Editing a nanobody against a biotin operon repressor

Target sequence: MVEMLGEMLGEMLGETRYAILSRIQQNPEITTVKLAQELGLSTTAVEKQIGLLKEQGYLKRVGPAKGGHWQVVAG

Starting nanobody: QVQLVETGGGLVQAGGSLRLSCAASGSTSSIMIMGWFRQAPGKEREFVATINSRGDSTYYADSVKGRFTISRDNGKNMVYLQMHSLKPEDTAIYYCAAAGLSSSRSGLFDYYWGQGTQVTVSS

In silico complex, binder last:
């Protein structure tokens, strides 16, 4: 029952974006290089997905480019 | 914590229409997605429709596509399911559900369910 909501969210977000958000939630300072390594993707692919997440309102950068972190937001 | 309360269920003739409402209360700013599920007697609960918090992304089960519309109020704690062209096989308890962003680092989402509202479609 509850697992169906997780599947639904995976369908709406897409598996890659769901995985990126999950890792960022666990480690808000994670780098795109580390994300790419953990997900088996190129850094270019990860950067593209992060851009989409920011455009959709699910992700924002807090603080400066260096020393800042990611924040997952509800939209 | 989020609480979900469904209203609008009832008895309706086949071919008729019905509108369900789901009111969310509590920590509603964390909700990323809301949706509807249904469970007919003796069957497993099945997905019906979902909508994101902005209201610009929707998804429907094939069995209801073209007949049901999910929508929400702007800035909102309310989600609606407008049902048209109802069939006896749409008879079920309809549940509102939500996934909200967890404050815990152990998981991305917390999940919430309403108590359900009965929809009965007679032939």
């Amino acid at each position: 029952m509850v697992e169906m909501l997780g599947e639904m969210l995976g369908e709406m977000l897409g598996e890659t974006r769901y995985a990126i958000l999950s890792r960022i939630q666990q480690n808000p300072e994670i780098t795109t290089v580390k994300l790419a390594q953990e997900l088996g993707l190129s850094t270019t692919a990860v950067e593209k997905q992060i851009g989409l997440l920011k455009e959709q309102g699910y992700l924002k950068r807090v603080g400066p480019a260096k020393g800042g972190h990611w924040q997952v937001v509800a939209g | 914590q989020v609480q979900l309360v469904e209203t609008g269920g009832g008895l309706v003739q086949a071919g008729g229409s019905l509108r369900l409402s789901c009111a969310a209360s509590g920590s509603t700013s964390s909700i990323m997605i809301m949706g509807w599920f249904r469970q007919a007697p003796g069957k497993e609960r099945e997905f019906v429709a979902t909508i994101n918090s902005r209201g610009d992304s929707t998804y429907y089960a094939d069995s209801v596509k073209g007949r049901f519309t999910i929508s929400r109020d702007n800035g909102k704690n309310m989600v609606y399911l407008q049902m048209h062209s109802l069939k006896p096989e749409d008879t079920a308890i309809y549940y509102c559900a939500a996934a909200g962003l967890s404050s815990s680092r152990s998981g991305l989402f917390d999940y919430y369910w309403g108590q359900g509202t009965q929809v009965t479609v007679s032939s």

The target is the biotin operon repressor of Desulfoprunum benzoelyticum, possibly a single domain of it. Residues are numbered sequentially along each chain, without an antibody numbering scheme. All structures and binding effects here come from a model, and none is an experimental observation.

The site has two parts. The target's N-terminal helix presents greasy side chains, including Leu5, Met8, Leu9 and Met12, to the nanobody's framework and loops. Nearby, target Tyr18, Leu21 and Gln25 meet CDR3, while Gln56, Tyr58 and the stretch from Val72 to Gly75 are shared among the three CDRs.

The first candidate combines Met32→Val in CDR1 with Arg54→Tyr in CDR2, and it underperforms the starting design in silico. Originally, Met32 rests against target Tyr58 and Ala74, and Arg54 hydrogen-bonds to the backbone of target Gln56. The variant cannot be placed reliably. Valine's shorter reach or the loss of arginine's flexible hydrogen-bond donor could be responsible, but the two cannot be separated.

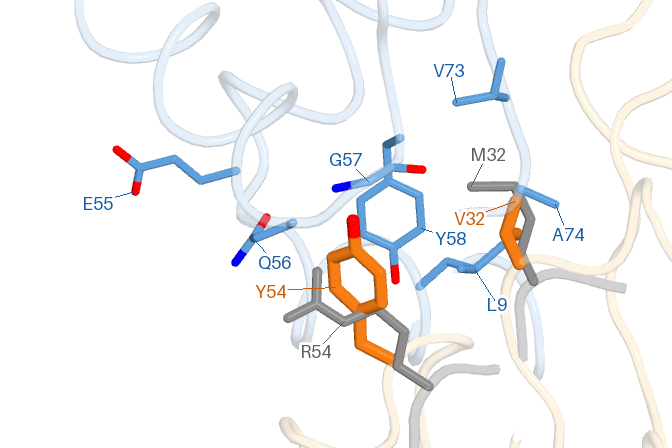
Met32→Val and Arg54→Tyr near target Gln56, Tyr58 and Ala74, with old side chains gray, new ones orange and target residues blue. Each close-up shows one of several predicted models, with close polar atoms joined by dashes; the text counts only contacts that most of the models share.

With Phe109→Asn in CDR3, predicted affinity decreases. The phenylalanine lies against target Leu9 and Tyr18, and without it the model finds no convincing complex. A small polar amide is probably a poor substitute for a ring on this hydrophobic patch.

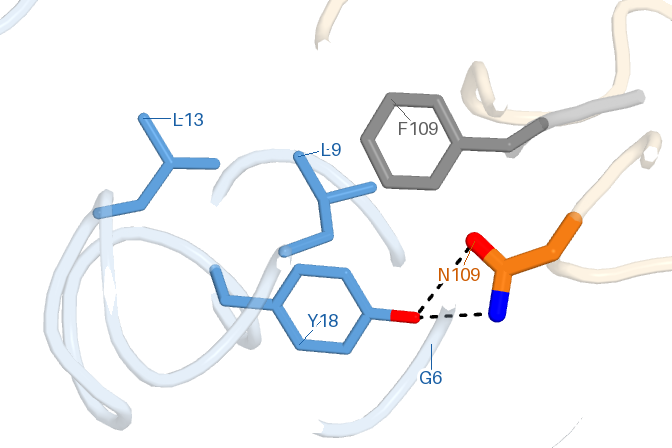
Phe109→Asn beside target Leu9, Leu13 and Tyr18.

Ala99→Asp, also in CDR3, is disfavored by the calculation. Alanine only grazes target Leu9, yet the aspartate variant has no dependable binding mode. A likely reason is the cost of putting a charge against a nonpolar helix face.

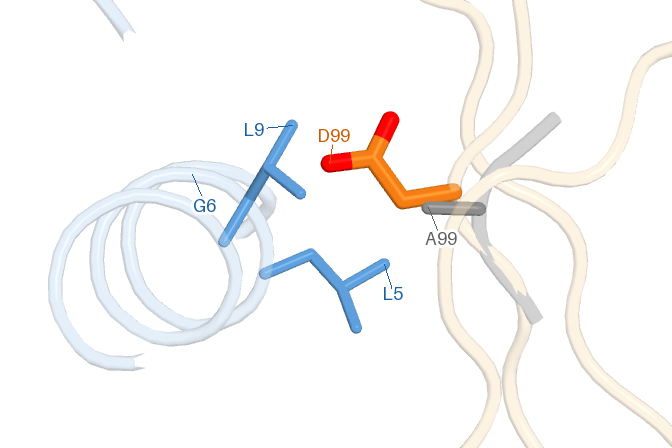
Ala99→Asp beside target Leu5, Gly6 and Leu9.

The CDR2 edit Ser57→Trp is predicted to bind more tightly. Serine hardly reaches target Met12, whereas tryptophan packs against both Met12 and Glu11, so its broad ring appears to cover helix surface that was going unused. Nanobody Met32 also gains target Leu9 and Met12, although nanobody Trp113 leaves target Leu5. This becomes the best design so far.

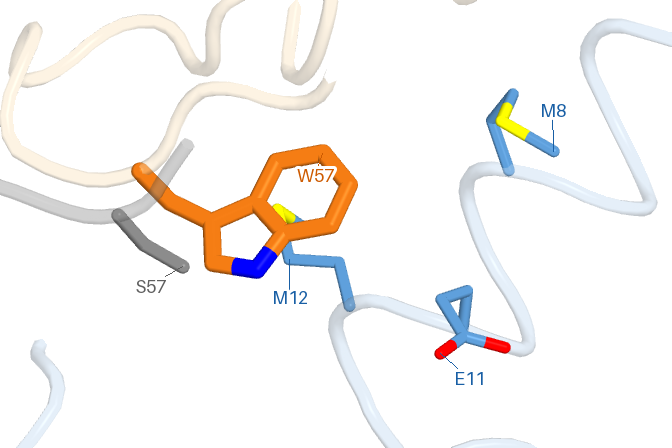
Ser57→Trp with target Met8, Glu11 and Met12.

At the same position, Trp57→Tyr underperforms in silico. Tyrosine keeps target Met12 but touches Met8 instead of Glu11. Other contacts shuffle, with nanobody Met32 losing target Met12 and nanobody Ile33 losing target Met8. Since both serine and tyrosine trail tryptophan, the size of the double ring seems to matter, and Trp57 stays.

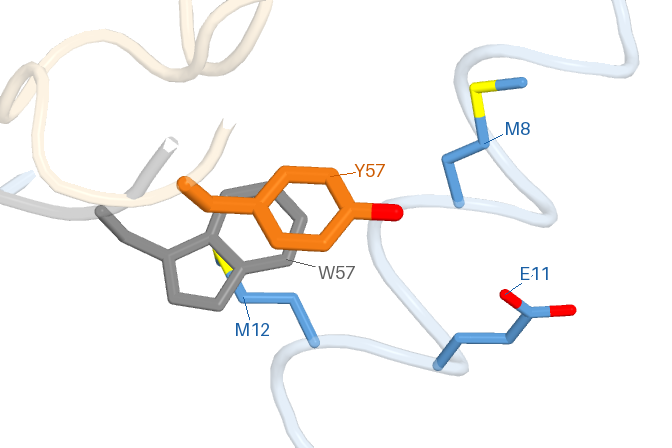
Trp57→Tyr with target Met8, Glu11 and Met12.

Met32→Phe leaves predicted affinity about the same. Methionine spans target Leu9, Met12, Tyr58 and Ala74. Phenylalanine retains Tyr58 and Ala74 and exchanges the helix residues for Val73. This looks like an even trade of hydrophobic surface, and Met32 is kept.

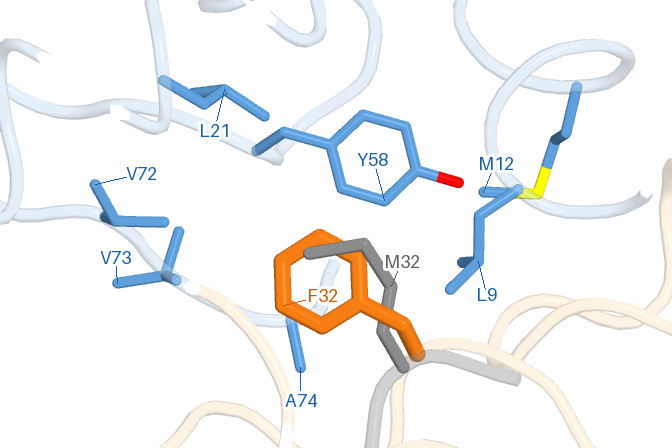
Met32→Phe among target Leu9, Met12, Tyr58, Val73 and Ala74.

The next candidate pairs Ile33→Leu in CDR1 with Gly107→Arg in CDR3, and the calculation favors it. Leucine holds on to target Met8 and Leu9 but gives up isoleucine's contact with Leu5. Arginine just brushes target Gln25, where glycine had no consistent partner. These contacts do not explain the gain, and neither edit can be credited alone. Both enter the best design so far.

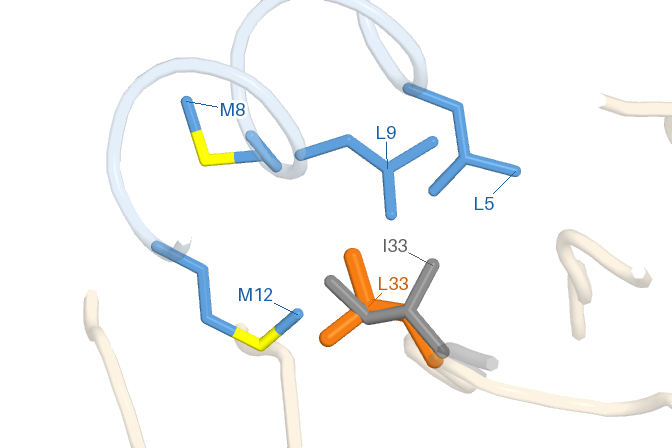
Ile33→Leu facing target Leu5, Met8, Leu9 and Met12.

Predicted affinity decreases sharply with Leu33→Pro. The leucine sits on target Met8 and Leu9, while the proline variant yields no trustworthy complex. Proline has little reach, lacks a backbone NH and restricts the chain, so it may disturb both the packing and the shape of CDR1.

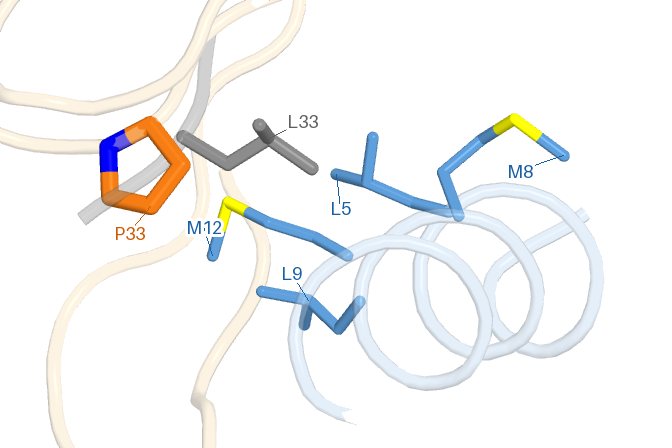
Leu33→Pro, overlaid on the earlier design's pose, near target Leu5, Met8, Leu9 and Met12.

Making Thr50→Tyr and Tyr59→Trp together in CDR2 has no clear effect on predicted binding. Both positions touch target Met8 before and after, so the larger side chains find no new partner. Elsewhere, nanobody Leu108 gains target Ser22 and nanobody Ala99 loses target Leu5. The pair is not carried forward.

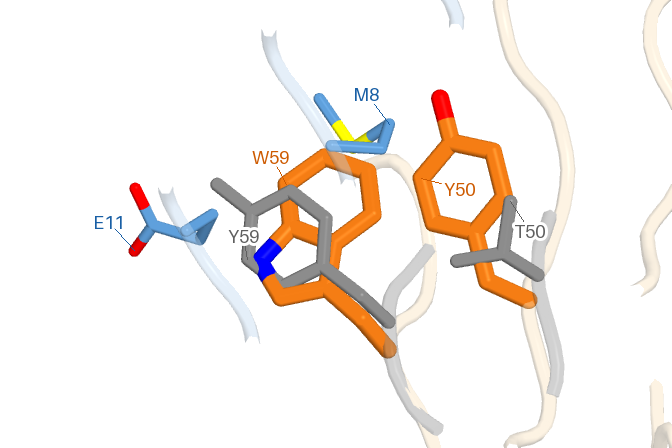
Thr50→Tyr and Tyr59→Trp beside target Met8 and Glu11.

A candidate with Leu108→Phe and Phe109→Tyr in CDR3 is predicted to bind more weakly. Phe108 adds target Ser22 to leucine's contacts with Tyr18, Leu21 and Gln25. Tyr109 keeps target Leu9 but trades Tyr18 for Gly6. Farther away, nanobody Asn52 loses its hydrogen bond to target Tyr58. The added bulk may shift how the nanobody sits, though either edit could be the cause.

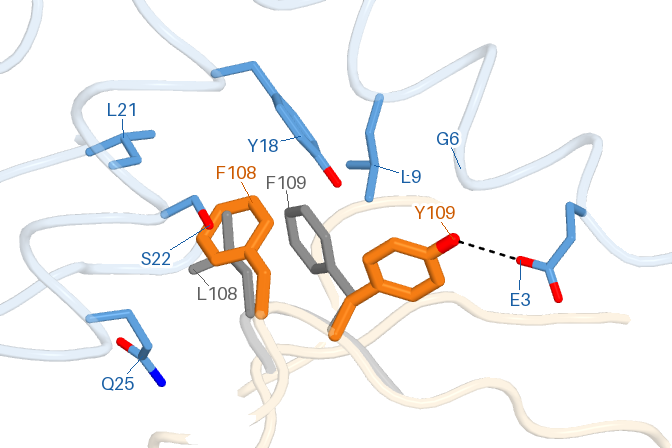
Leu108→Phe and Phe109→Tyr with target Gly6, Leu9, Tyr18, Leu21, Ser22 and Gln25.

Ile31→Ser in CDR1, together with Arg105→Ser in CDR3, underperforms in silico by a wide margin. Beforehand, Ile31 only skims target Ala74 and Arg105 leans on target Pro28. Afterward, the model cannot settle on a placement. Such modest contacts hardly account for so large a drop. The original side chains may help shape their loops, but their separate roles are unresolved.

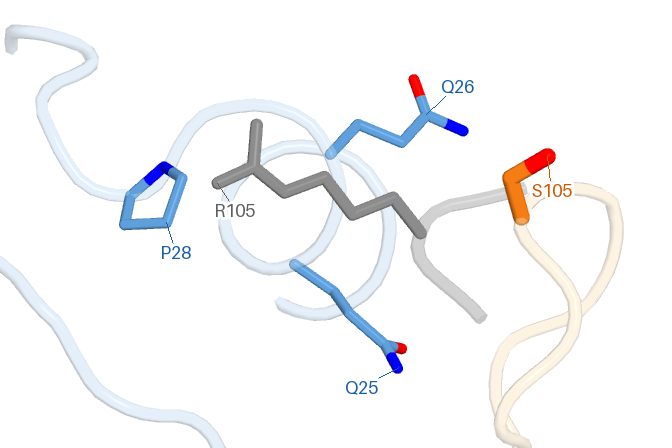
Arg105→Ser near target Gln25, Gln26 and Pro28.

With Leu101→Ile in CDR3, predicted affinity increases. Either side chain packs against target Val72, Val73 and Ala74, but nanobody Leu108 now also reaches target Ser22 and Val72. Isoleucine branches closer to the backbone, which may seat the loop more snugly. The edit joins the best design so far.

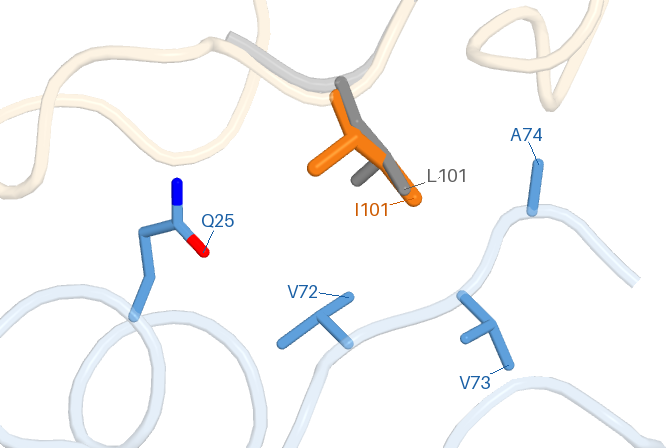
Leu101→Ile with target Gln25, Val72, Val73 and Ala74.

The calculation disfavors Arg105→Met. Methionine preserves the contact with target Pro28 and adds Gln26, so lost packing is not the explanation. A long, charged side chain may simply suit this polar edge of the site better than an uncharged one. Arg105 remains.

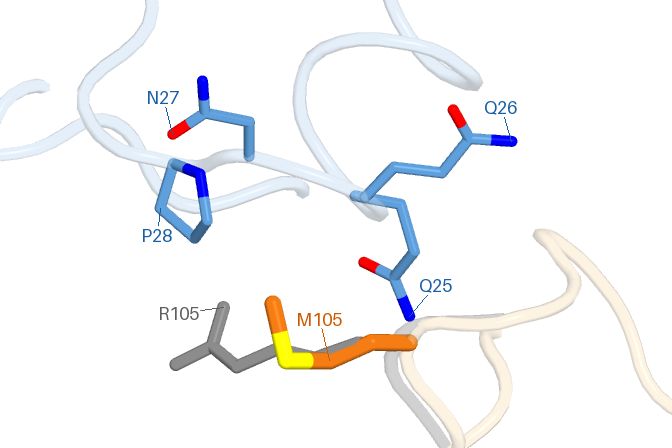
Arg105→Met beside target Gln25, Gln26, Asn27 and Pro28.

Leu33→Phe is predicted to weaken binding. The ring keeps target Leu9, leaves Met8 and moves onto Met12 and Leu13, the very residues that nanobody Met32 now loses. Nanobody Tyr59 also parts from target Met8. Phenylalanine seems to displace its neighbor, suggesting that position 33 suits a medium-sized aliphatic side chain.

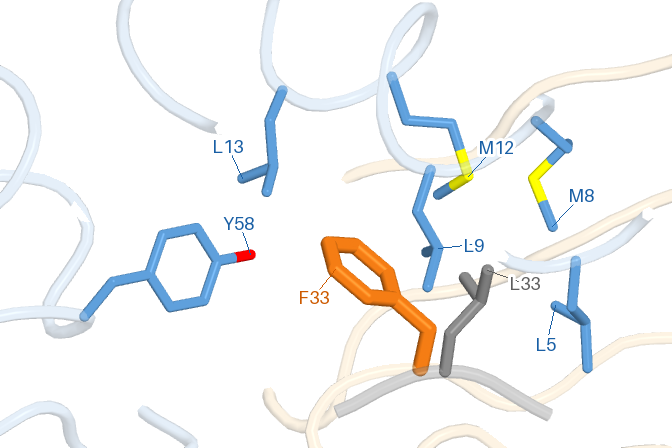
Leu33→Phe among target Met8, Leu9, Met12 and Leu13.

Tyr111→Ile in CDR3 lowers predicted affinity. Tyrosine lies along target Val2, Leu5, Gly6 and Leu9, whereas isoleucine reaches only Leu5. Glycine leaves a flat spot on a helix, which a ring probably covers better than a short, branched side chain can.

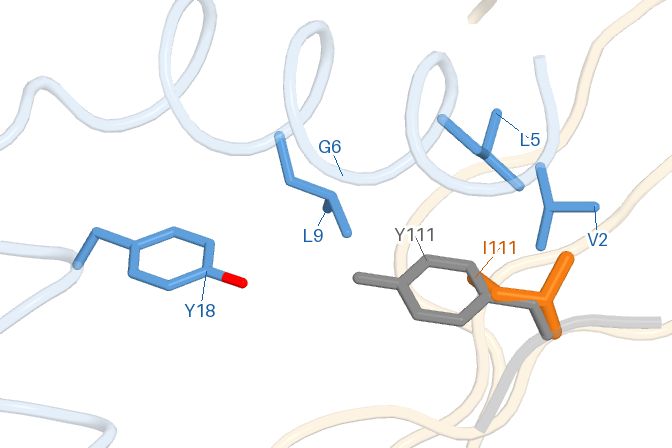
Tyr111→Ile with target Val2, Leu5, Gly6 and Leu9.

Ser53→Lys in CDR2 performs about equally in silico. Serine's hydrogen bond to the backbone of target Ala74 gives way to lysine packing on the same residue, and nanobody Asn52 loses its hydrogen bond to target Tyr58. The packing may offset those losses, but with no net gain, Ser53 stays.

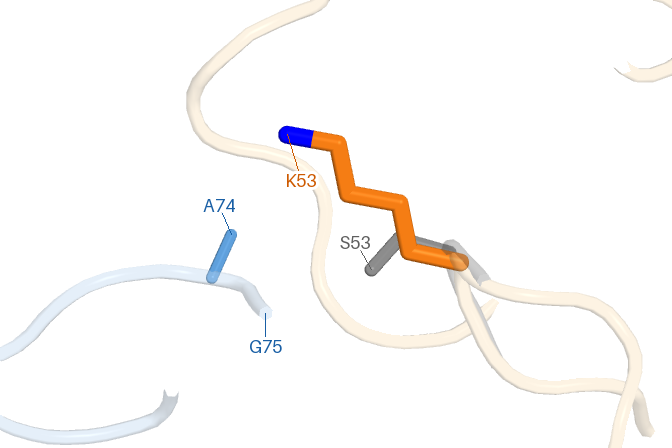
Ser53→Lys beside target Ala74 and Gly75.

The best design overall carries Ile33→Leu, Ser57→Trp, Leu101→Ile and Gly107→Arg. It is predicted to bind much more tightly than the starting nanobody, and its interface is modelled with confidence.

Final nanobody: QVQLVETGGGLVQAGGSLRLSCAASGSTSSIMLMGWFRQAPGKEREFVATINSRGDWTYYADSVKGRFTISRDNGKNMVYLQMHSLKPEDTAIYYCAAAGISSSRSRLFDYYWGQGTQVTVSS

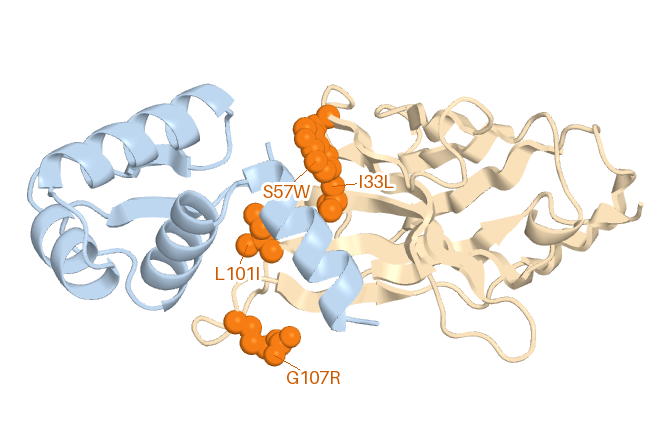
The whole final complex, with the target pale blue, the nanobody pale orange and the side chains that differ from the start as orange spheres.

Against this target, the predictions favor close hydrophobic coverage of the N-terminal helix. That means tryptophan at nanobody position 57 over target Glu11 and Met12, a medium aliphatic residue at 33 on target Met8 and Leu9, phenylalanine at 109 against target Leu9 and Tyr18, and tyrosine at 111 along the start of the helix. Nanobody Phe37 and Phe47 add framework contacts, though neither was varied.

On the other part of the site, the calculation prefers isoleucine to leucine at nanobody position 101, against target Val72 to Ala74, and arginine to methionine at 105, beside target Pro28. Nanobody Leu108 covers target Tyr18 and Leu21, while Asn52, Arg54 and the CDR3 backbone supply hydrogen bonds. There is some latitude in the nanobody for phenylalanine at 32, lysine at 53 and a larger aromatic pair at 50 and 59, without predicted benefit. The predictions argue against aspartate at 99, asparagine at 109, proline or phenylalanine at 33, and smaller side chains at 57 or 111.